# Tuning a minibinder against a DUF86 protein

The target is a DUF86 domain-containing protein from Polaromonas eurypsychrophila: MARLNPQVDYVQELLALRKIYACVQPQARWNVIAQRLGQSEIGPARLVTVVSAVKALARSLLVHAQSGSAADTSAVYGKHKYKEPQVLIESLLAHHRLPEPHAHFTEDTWPLFKHAVNFRNLVVHECTYLGQDKFPSLIAAAEEILDALIELGGIRVNAHA

The starting design is a 63-residue minibinder: MTIKEQLEELLEKMEKLYEEGYITEFKLNFFKFAVENAEFFTEENLEMIKEAAQDVVDRKAKQ

Here is the predicted structure of the unmutated complex.
Amino acid sequence: MARLNPQVDYVQELLALRKIYACVQPQARWNVIAQRLGQSEIGPARLVTVVSAVKALARSLLVHAQSGSAADTSAVYGKHKYKEPQVLIESLLAHHRLPEPHAHFTEDTWPLFKHAVNFRNLVVHECTYLGQDKFPSLIAAAEEILDALIELGGIRVNAHA
Amino acid sequence: MTIKEQLEELLEKMEKLYEEGYITEFKLNFFKFAVENAEFFTEENLEMIKEAAQDVVDRKAKQ
């Protein structure tokens, strides 16, 4: 039995889904993210999920903030689709004329989040498992950033959870 | 027709195409999600979704 289905255009499906997820209103984007966050995960998988959630929400907020009155959301998405999470957040705060991240987030949240991004990249690219205890503070910092983005976007956390 | 009603019609078509093997479960689940969240979709979003659905219909028609 062939595993590849010739009736399916996998590339078209991937590209269309990516574009649509990036361009839908931030509340809808959050509702998808919340479904993923509700999945049971262990160790490094949770770090990957939370950092990816931060990236996806930050990009959605930034794209819609920059395209809100007249701009083509697809074009704005293309401008930001490969940016690192920290770059997206810096741009988003600057767009809203808010303090730079060190000042905007409390205590050591921002430097810990930058480490969370780097360790998430390590886990993904090197297929590594560094032990269960190494991520609690990194995950917590990423979750704090996520909560701040939810608040910034006026997002209702329980709309369709 | 409202955005939600149009998404519901598209979902019905996608359910049939999924059963026929023309789309993956990922695409089908997106249409289910779109109906559930229709109030957060703009006309621009709807046109993108219609295009994605039409691409499948066009591929099937070429067989």
């Amino acid at each position: 039995m062939a595993r590849l289905n010739p009736q399916v255009d996998y590339v078209q499906e991937l590209l269309a889904l990516r574009k649509i997820y990036a361009c839908v209103q931030p509340q809808a984007r959050w509702n998808v993210i919340a479904q993923r966050l509700g999945q049971s995960e262990i160790g490094p998988a949770r770090l990957v999920t939370v950092v990816s959630a931060v990236k996806a929400l930050a990009r959605s907020l930034l794209v819609h903030a920059q395209s809100g009155s007249a701009a083509d959301t697809s074009a704005v998405y293309g401008k930001h689709k490969y940016k690192e999470p920290q770059v997206l957040i810096e741009s988003l705060l600057a767009h809203h004329r808010l303090p730079e991240p060190h000042a905007h987030f409390t205590e050591d949240t921002w430097p810990l989040f930058k480490h969370a991004v780097n360790f998430r990249n390590l886990v993904v690219h090197e297929c590594t498992y560094l032990g269960q205890d190494k991520f609690p503070s990194l995950i917590a910092a990423a979750e704090e950033i996520l909560d701040a983005l939810i608040e910034l976007g006026g997002i209702r956390v329980n709309a369709h959870a | 027709m409202t955005i939600k009603e149009q998404l519901e019609e598209l979902l019905e078509k996608m359910e049939k195409l999924y059963e026929e093997g023309y789309i993956t479960e990922f695409k089908l689940n997106f249409f289910k999600f779109a109906v559930e969240n229709a109030e957060f979709f703009t006309e621009e979003n709807l046109e993108m979704i219609k295009e994605a659905a039409q691409d499948v219909v066009d591929r099937k028609a070429k067989q």

The site is largely helical. Binder helices 2 and 3 cover a hydrophobic stretch that includes target L17, I20, Y21, V24 and A28. At one end, the binder loop after helix 1 meets target N5, Q7 and E13. At the other, binder residues 40 to 44 reach target Q25, Q27 and T73.

All structures and outcomes here come from computation, not experiment. Each variant is compared with the current lead, initially the starting design, and every mutation is in the binder.

## 1. F40L

F40, in the loop before helix 3, rests against target Q27, A28 and R156. Replacing it with leucine is computed to be unfavorable. The variant cannot be placed reliably on the target, perhaps because leucine covers less of this patch than a flat ring.

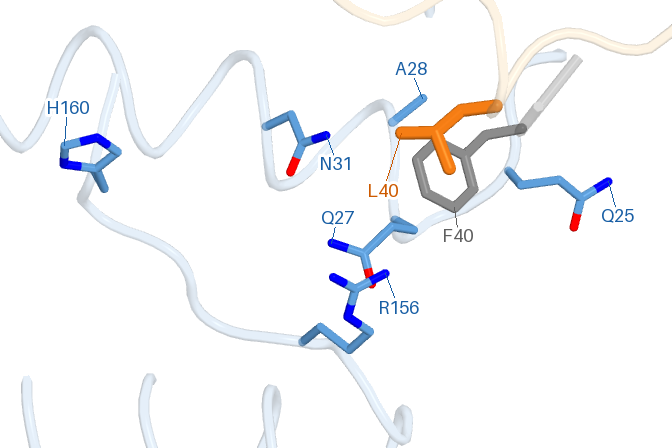
F40L near target Q27, A28 and R156, with the old side chain gray, the new one orange and target residues blue. Only one of the repeated predictions is pictured each time, with dashes for its possible hydrogen bonds; a bond that most other predictions lack is treated as absent in the text.

## 2. Y22W and A53V

Loop residue Y22 packs and hydrogen-bonds with target Q7, while A53 in helix 3 makes no lasting target contact. The modelled interface improves, and both mutations enter the current lead.

W22 keeps the packing without the hydrogen bond, and V53 stays clear of the target. A broader ring or better packing within the binder could be responsible, but the two effects cannot be separated.

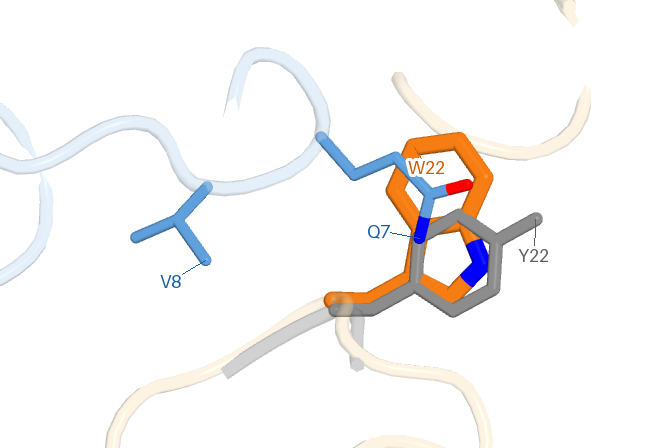
Y22W beside target Q7 and V8.

## 3. F30L

F30 in helix 2 sits against target L17, I20 and Y21. Leucine here is predicted to strengthen binding and is carried forward.

L30 touches the same residues, while binder F33 trades target N31 for Y21 and V24. The smaller side chain may let the helix settle more snugly onto the hydrophobic surface.

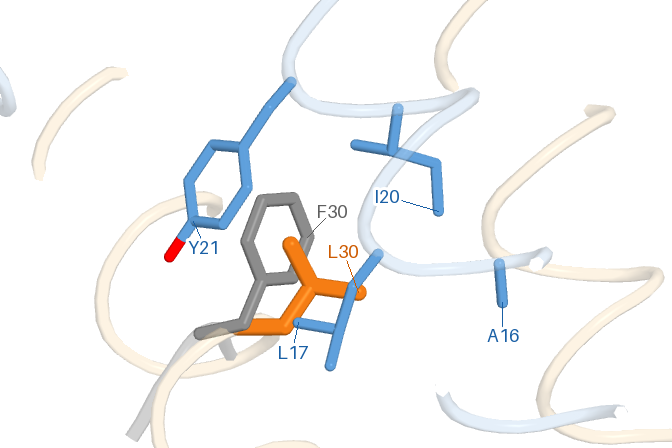
F30L among target A16, L17, I20 and Y21.

## 4. E44K

E44 in helix 3 touches target A71 and hydrogen-bonds to T73. The charge reversal is predicted to be very harmful, and no dependable pose emerges. Lysine probably fails because it cannot accept a hydrogen bond as glutamate does.

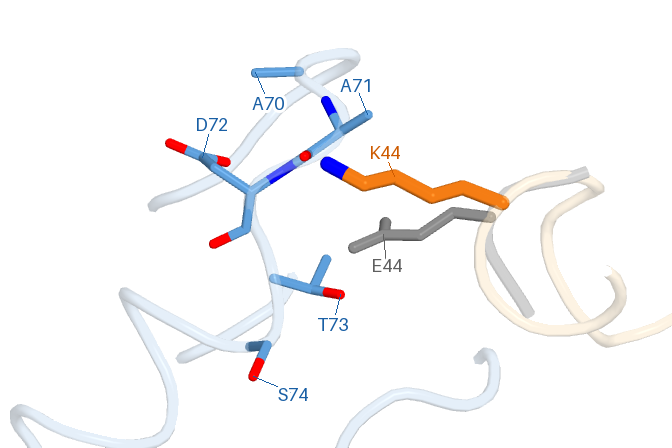
E44K near target A71 and T73, with the variant laid onto the earlier design's pose.

## 5. F40Y and A52T

F40 now contacts target Q27 and A28, and A52 in helix 3 only grazes target A16. The pair is computed to be favorable and joins the current lead.

Y40 retains the ring packing and adds a hydrogen bond to target R156 and a backbone-to-backbone one with Q25. Binder T52 and K27 both gain hydrogen bonds to target Q12. Either mutation could account for the gain, though the contrast with F40L suggests that position 40 suits an aromatic ring.

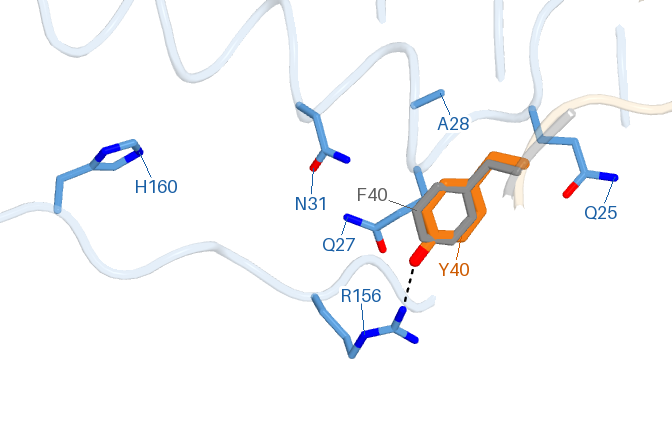
F40Y beside target Q25, Q27, A28 and R156.

## 6. G21S

The backbone of loop residue G21 hydrogen-bonds to target N5 and Q7. With serine, the modelled interface deteriorates sharply.

S21 only brushes Q7, the binder shifts, and its neighbors E20 and W22 lose their hold on that residue. Glycine can adopt backbone angles that other residues find costly, and this turn may depend on them.

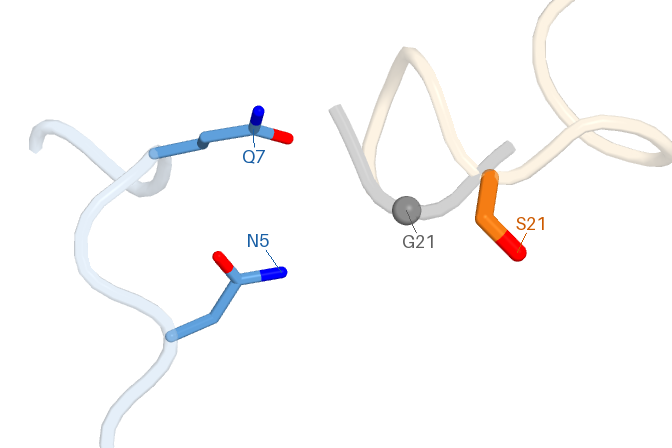
G21S next to target N5 and Q7.

## 7. K27M

K27 in helix 2 hydrogen-bonds to target Q12 and lies against E13. Methionine is predicted to be helpful, so this variant becomes the current lead.

M27 still packs on E13, but the hydrogen bonds to Q12 from binder positions 27, 52 and 55 disappear. The contacts do not explain the gain. One possibility is that a neutral chain is easier to bury here than a charged one.

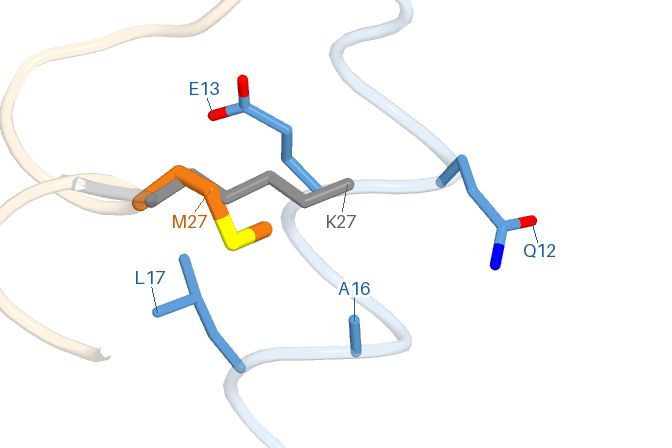
K27M near target Q12, E13, A16 and L17.

## 8. E44D and M48L

In the current lead, E44 lies close to the similarly charged target D72 and hydrogen-bonds to the T73 side chain and the backbone of T73 and S74. M48, a turn along helix 3, packs against target K19, I20 and C23. Together the mutations are predicted to weaken binding.

D44 has no persistent target contact, L48 loses I20, and nearby contacts with target V24 and Q25 drop away. Both replacements may simply be too short, though their shares of the loss are unknown.

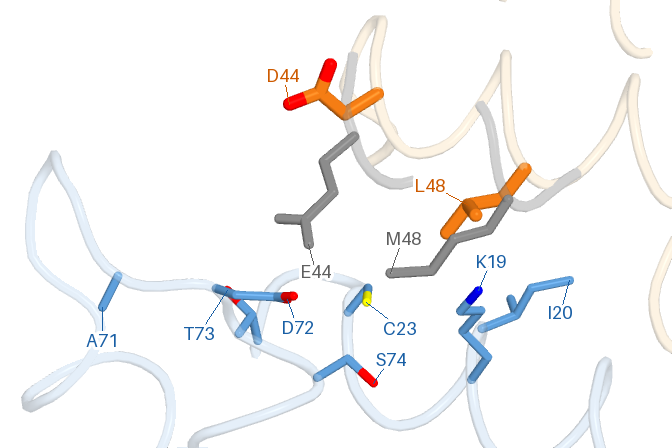
E44D and M48L with target K19, I20, C23, D72, T73 and S74.

## 9. E20K and F33W

E20, at the end of helix 1, hydrogen-bonds to target Q7 through its backbone. F33 in helix 2 nestles among target Y21, V24, A28 and V32. This variant is computed to be strongly unfavorable.

K20 disengages, W33 loses Y21, and backbone hydrogen bonds go missing at both ends of the site. A new salt bridge from binder E39 to target R156 does not compensate. Tryptophan may be too bulky, but E20K could also be to blame.

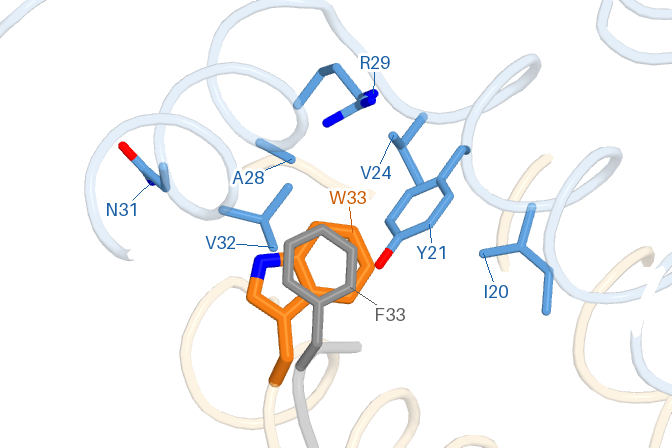
F33W among target Y21, V24, A28 and V32.

## 10. I23N

Loop residue I23 makes only glancing contact with target V8 and E13. Asparagine is predicted to weaken binding greatly, leaving the pose uncertain. Such light contacts hardly explain that result, so isoleucine may instead support the loop from within the binder.

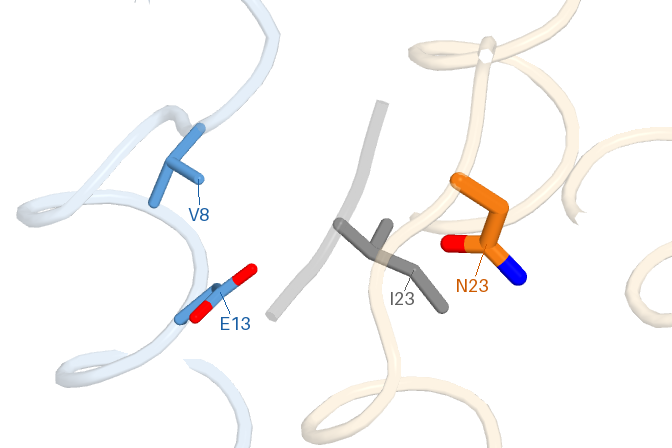
I23N near target V8 and E13.

## 11. T42N and N45Q

Loop residue T42 leans on target Q25. N45 in helix 3 hydrogen-bonds to the backbone of target C23 and touches V24. The modelled interface deteriorates badly, with no trustworthy pose.

Glutamine's extra carbon could push its amide out of position, although the loss of threonine may matter just as much.

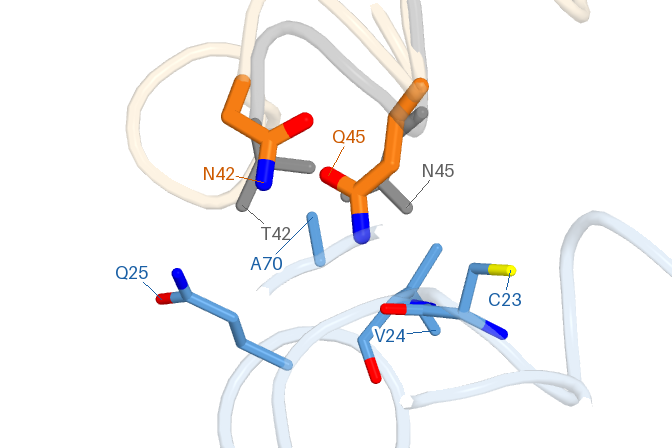
T42N and N45Q beside target C23, V24 and Q25.

## 12. G21Q and I23V

G21 supplies backbone hydrogen bonds to target N5 and Q7, while I23 skims V8 and E13. The combination is predicted to be very harmful, and the binder finds no convincing placement.

Given G21S, losing glycine could be enough to explain this. Whether valine alone is tolerated remains open.

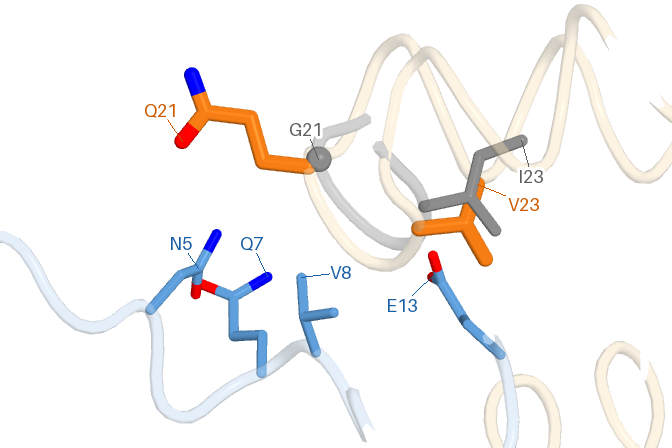
G21Q and I23V near target N5, Q7, V8 and E13.

## 13. E44K

This mutation returns in the newer lead, where E44 hydrogen-bonds to target T73 and S74 next to D72. It is again computed to be highly unfavorable.

K44 merely grazes target A70 and A71. A positive charge might seem a natural partner for D72, but glutamate's hydrogen bonds apparently outweigh any repulsion.

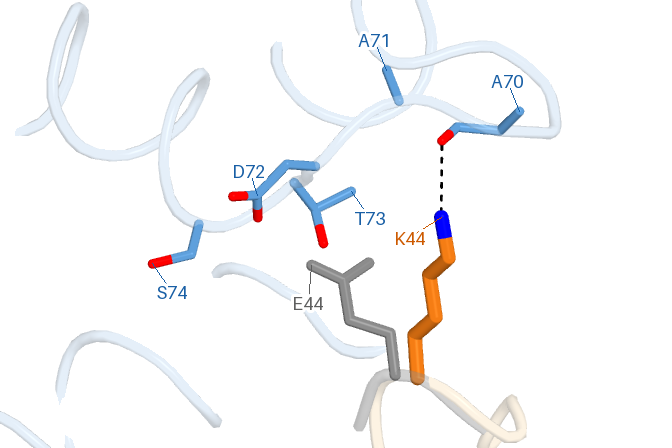
E44K beside the target segment from A70 to S74.

## 14. G21F and T24N

G21 engages target N5 and Q7. T24, in the same loop, packs against target Y10 and E13 and hydrogen-bonds to E13 through both backbone and side chain. The modelled interface deteriorates severely.

The binder shifts and F21 sits out of contact. N24 keeps a hydrogen bond to E13 but loses the backbone bond and the packing. This fits a need for glycine at 21, though T24N may contribute.

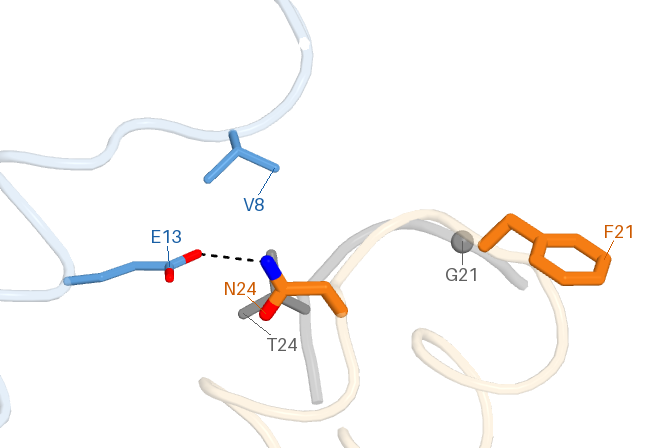
G21F and T24N near target V8 and E13, with the old binder laid onto the new pose.

## 15. D55H

D55 in helix 3 now makes only faint contact with target Q12. Histidine is predicted to be harmless but no real help, and the current lead stands.

H55 hydrogen-bonds to target D9 and packs against D9 and Q12, while binder R59 trades packing on V8 for a hydrogen bond to the P6 backbone. The added contacts may only offset the cost of displacing water.

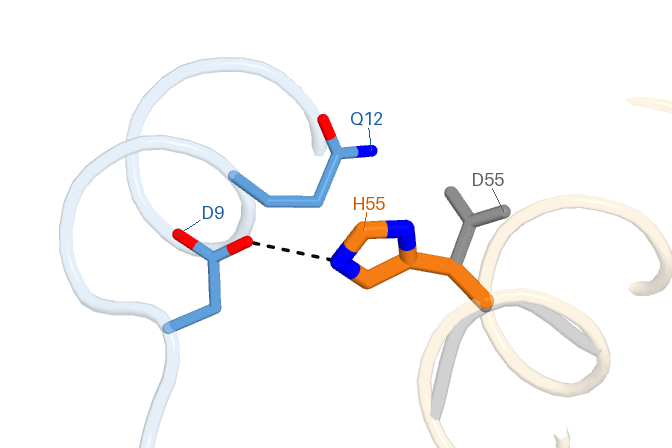
D55H beside target D9 and Q12.

## 16. T24D

T24 rests on target Y10 and hydrogen-bonds to E13. Aspartate is predicted to weaken binding substantially.

D24 loses those interactions, touches target V8 and puts its negative charge beside E13. Further away, binder L30 and F33 lose target Y21 and V24, respectively. Repulsion probably adds to the cost of losing threonine's close fit.

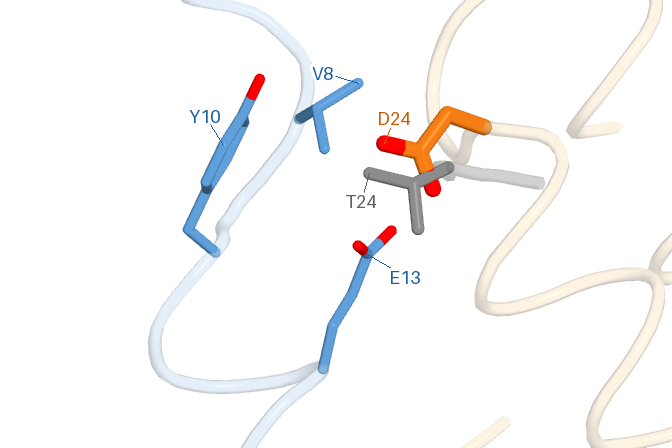
T24D among target V8, Y10 and E13.

## What this target wants

The best design is variant 7, which carries Y22W, K27M, F30L, F40Y, A52T and A53V and is predicted to bind far better than the start: MTIKEQLEELLEKMEKLYEEGWITEFMLNLFKFAVENAEYFTEENLEMIKETVQDVVDRKAKQ

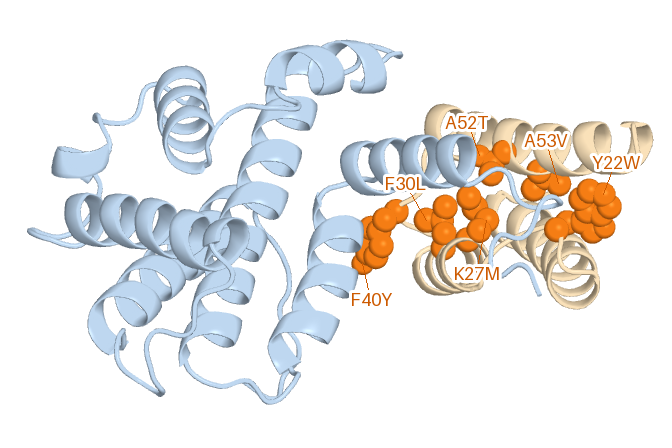
The final complex, target pale blue and binder pale orange, with side chains that differ from the start as orange spheres.

The predictions favor a hydrophobic center of moderate bulk. Binder L30, F33 and M48 cover the target surface around I20, Y21 and V24, and leucine outperforms phenylalanine at 30. Beside them, methionine is preferred to lysine at 27.

Precise polar contacts appear to secure both ends. At one, the predictions favor binder G21 for target N5 and Q7, T24 for target E13, and hydrophobic I23 between them, with tryptophan fitting at 22. At the other, they favor an aromatic ring at 40 over target Q27 and A28, and glutamate at 44 for target T73 and S74. Binder T42 and N45, changed only together, look worth keeping.

The clearest things to avoid are a side chain at 21, asparagine at 23, a negative charge at 24, leucine at 40 and lysine at 44. Extra hydrogen bonds around target D9 and Q12 appear to offer little.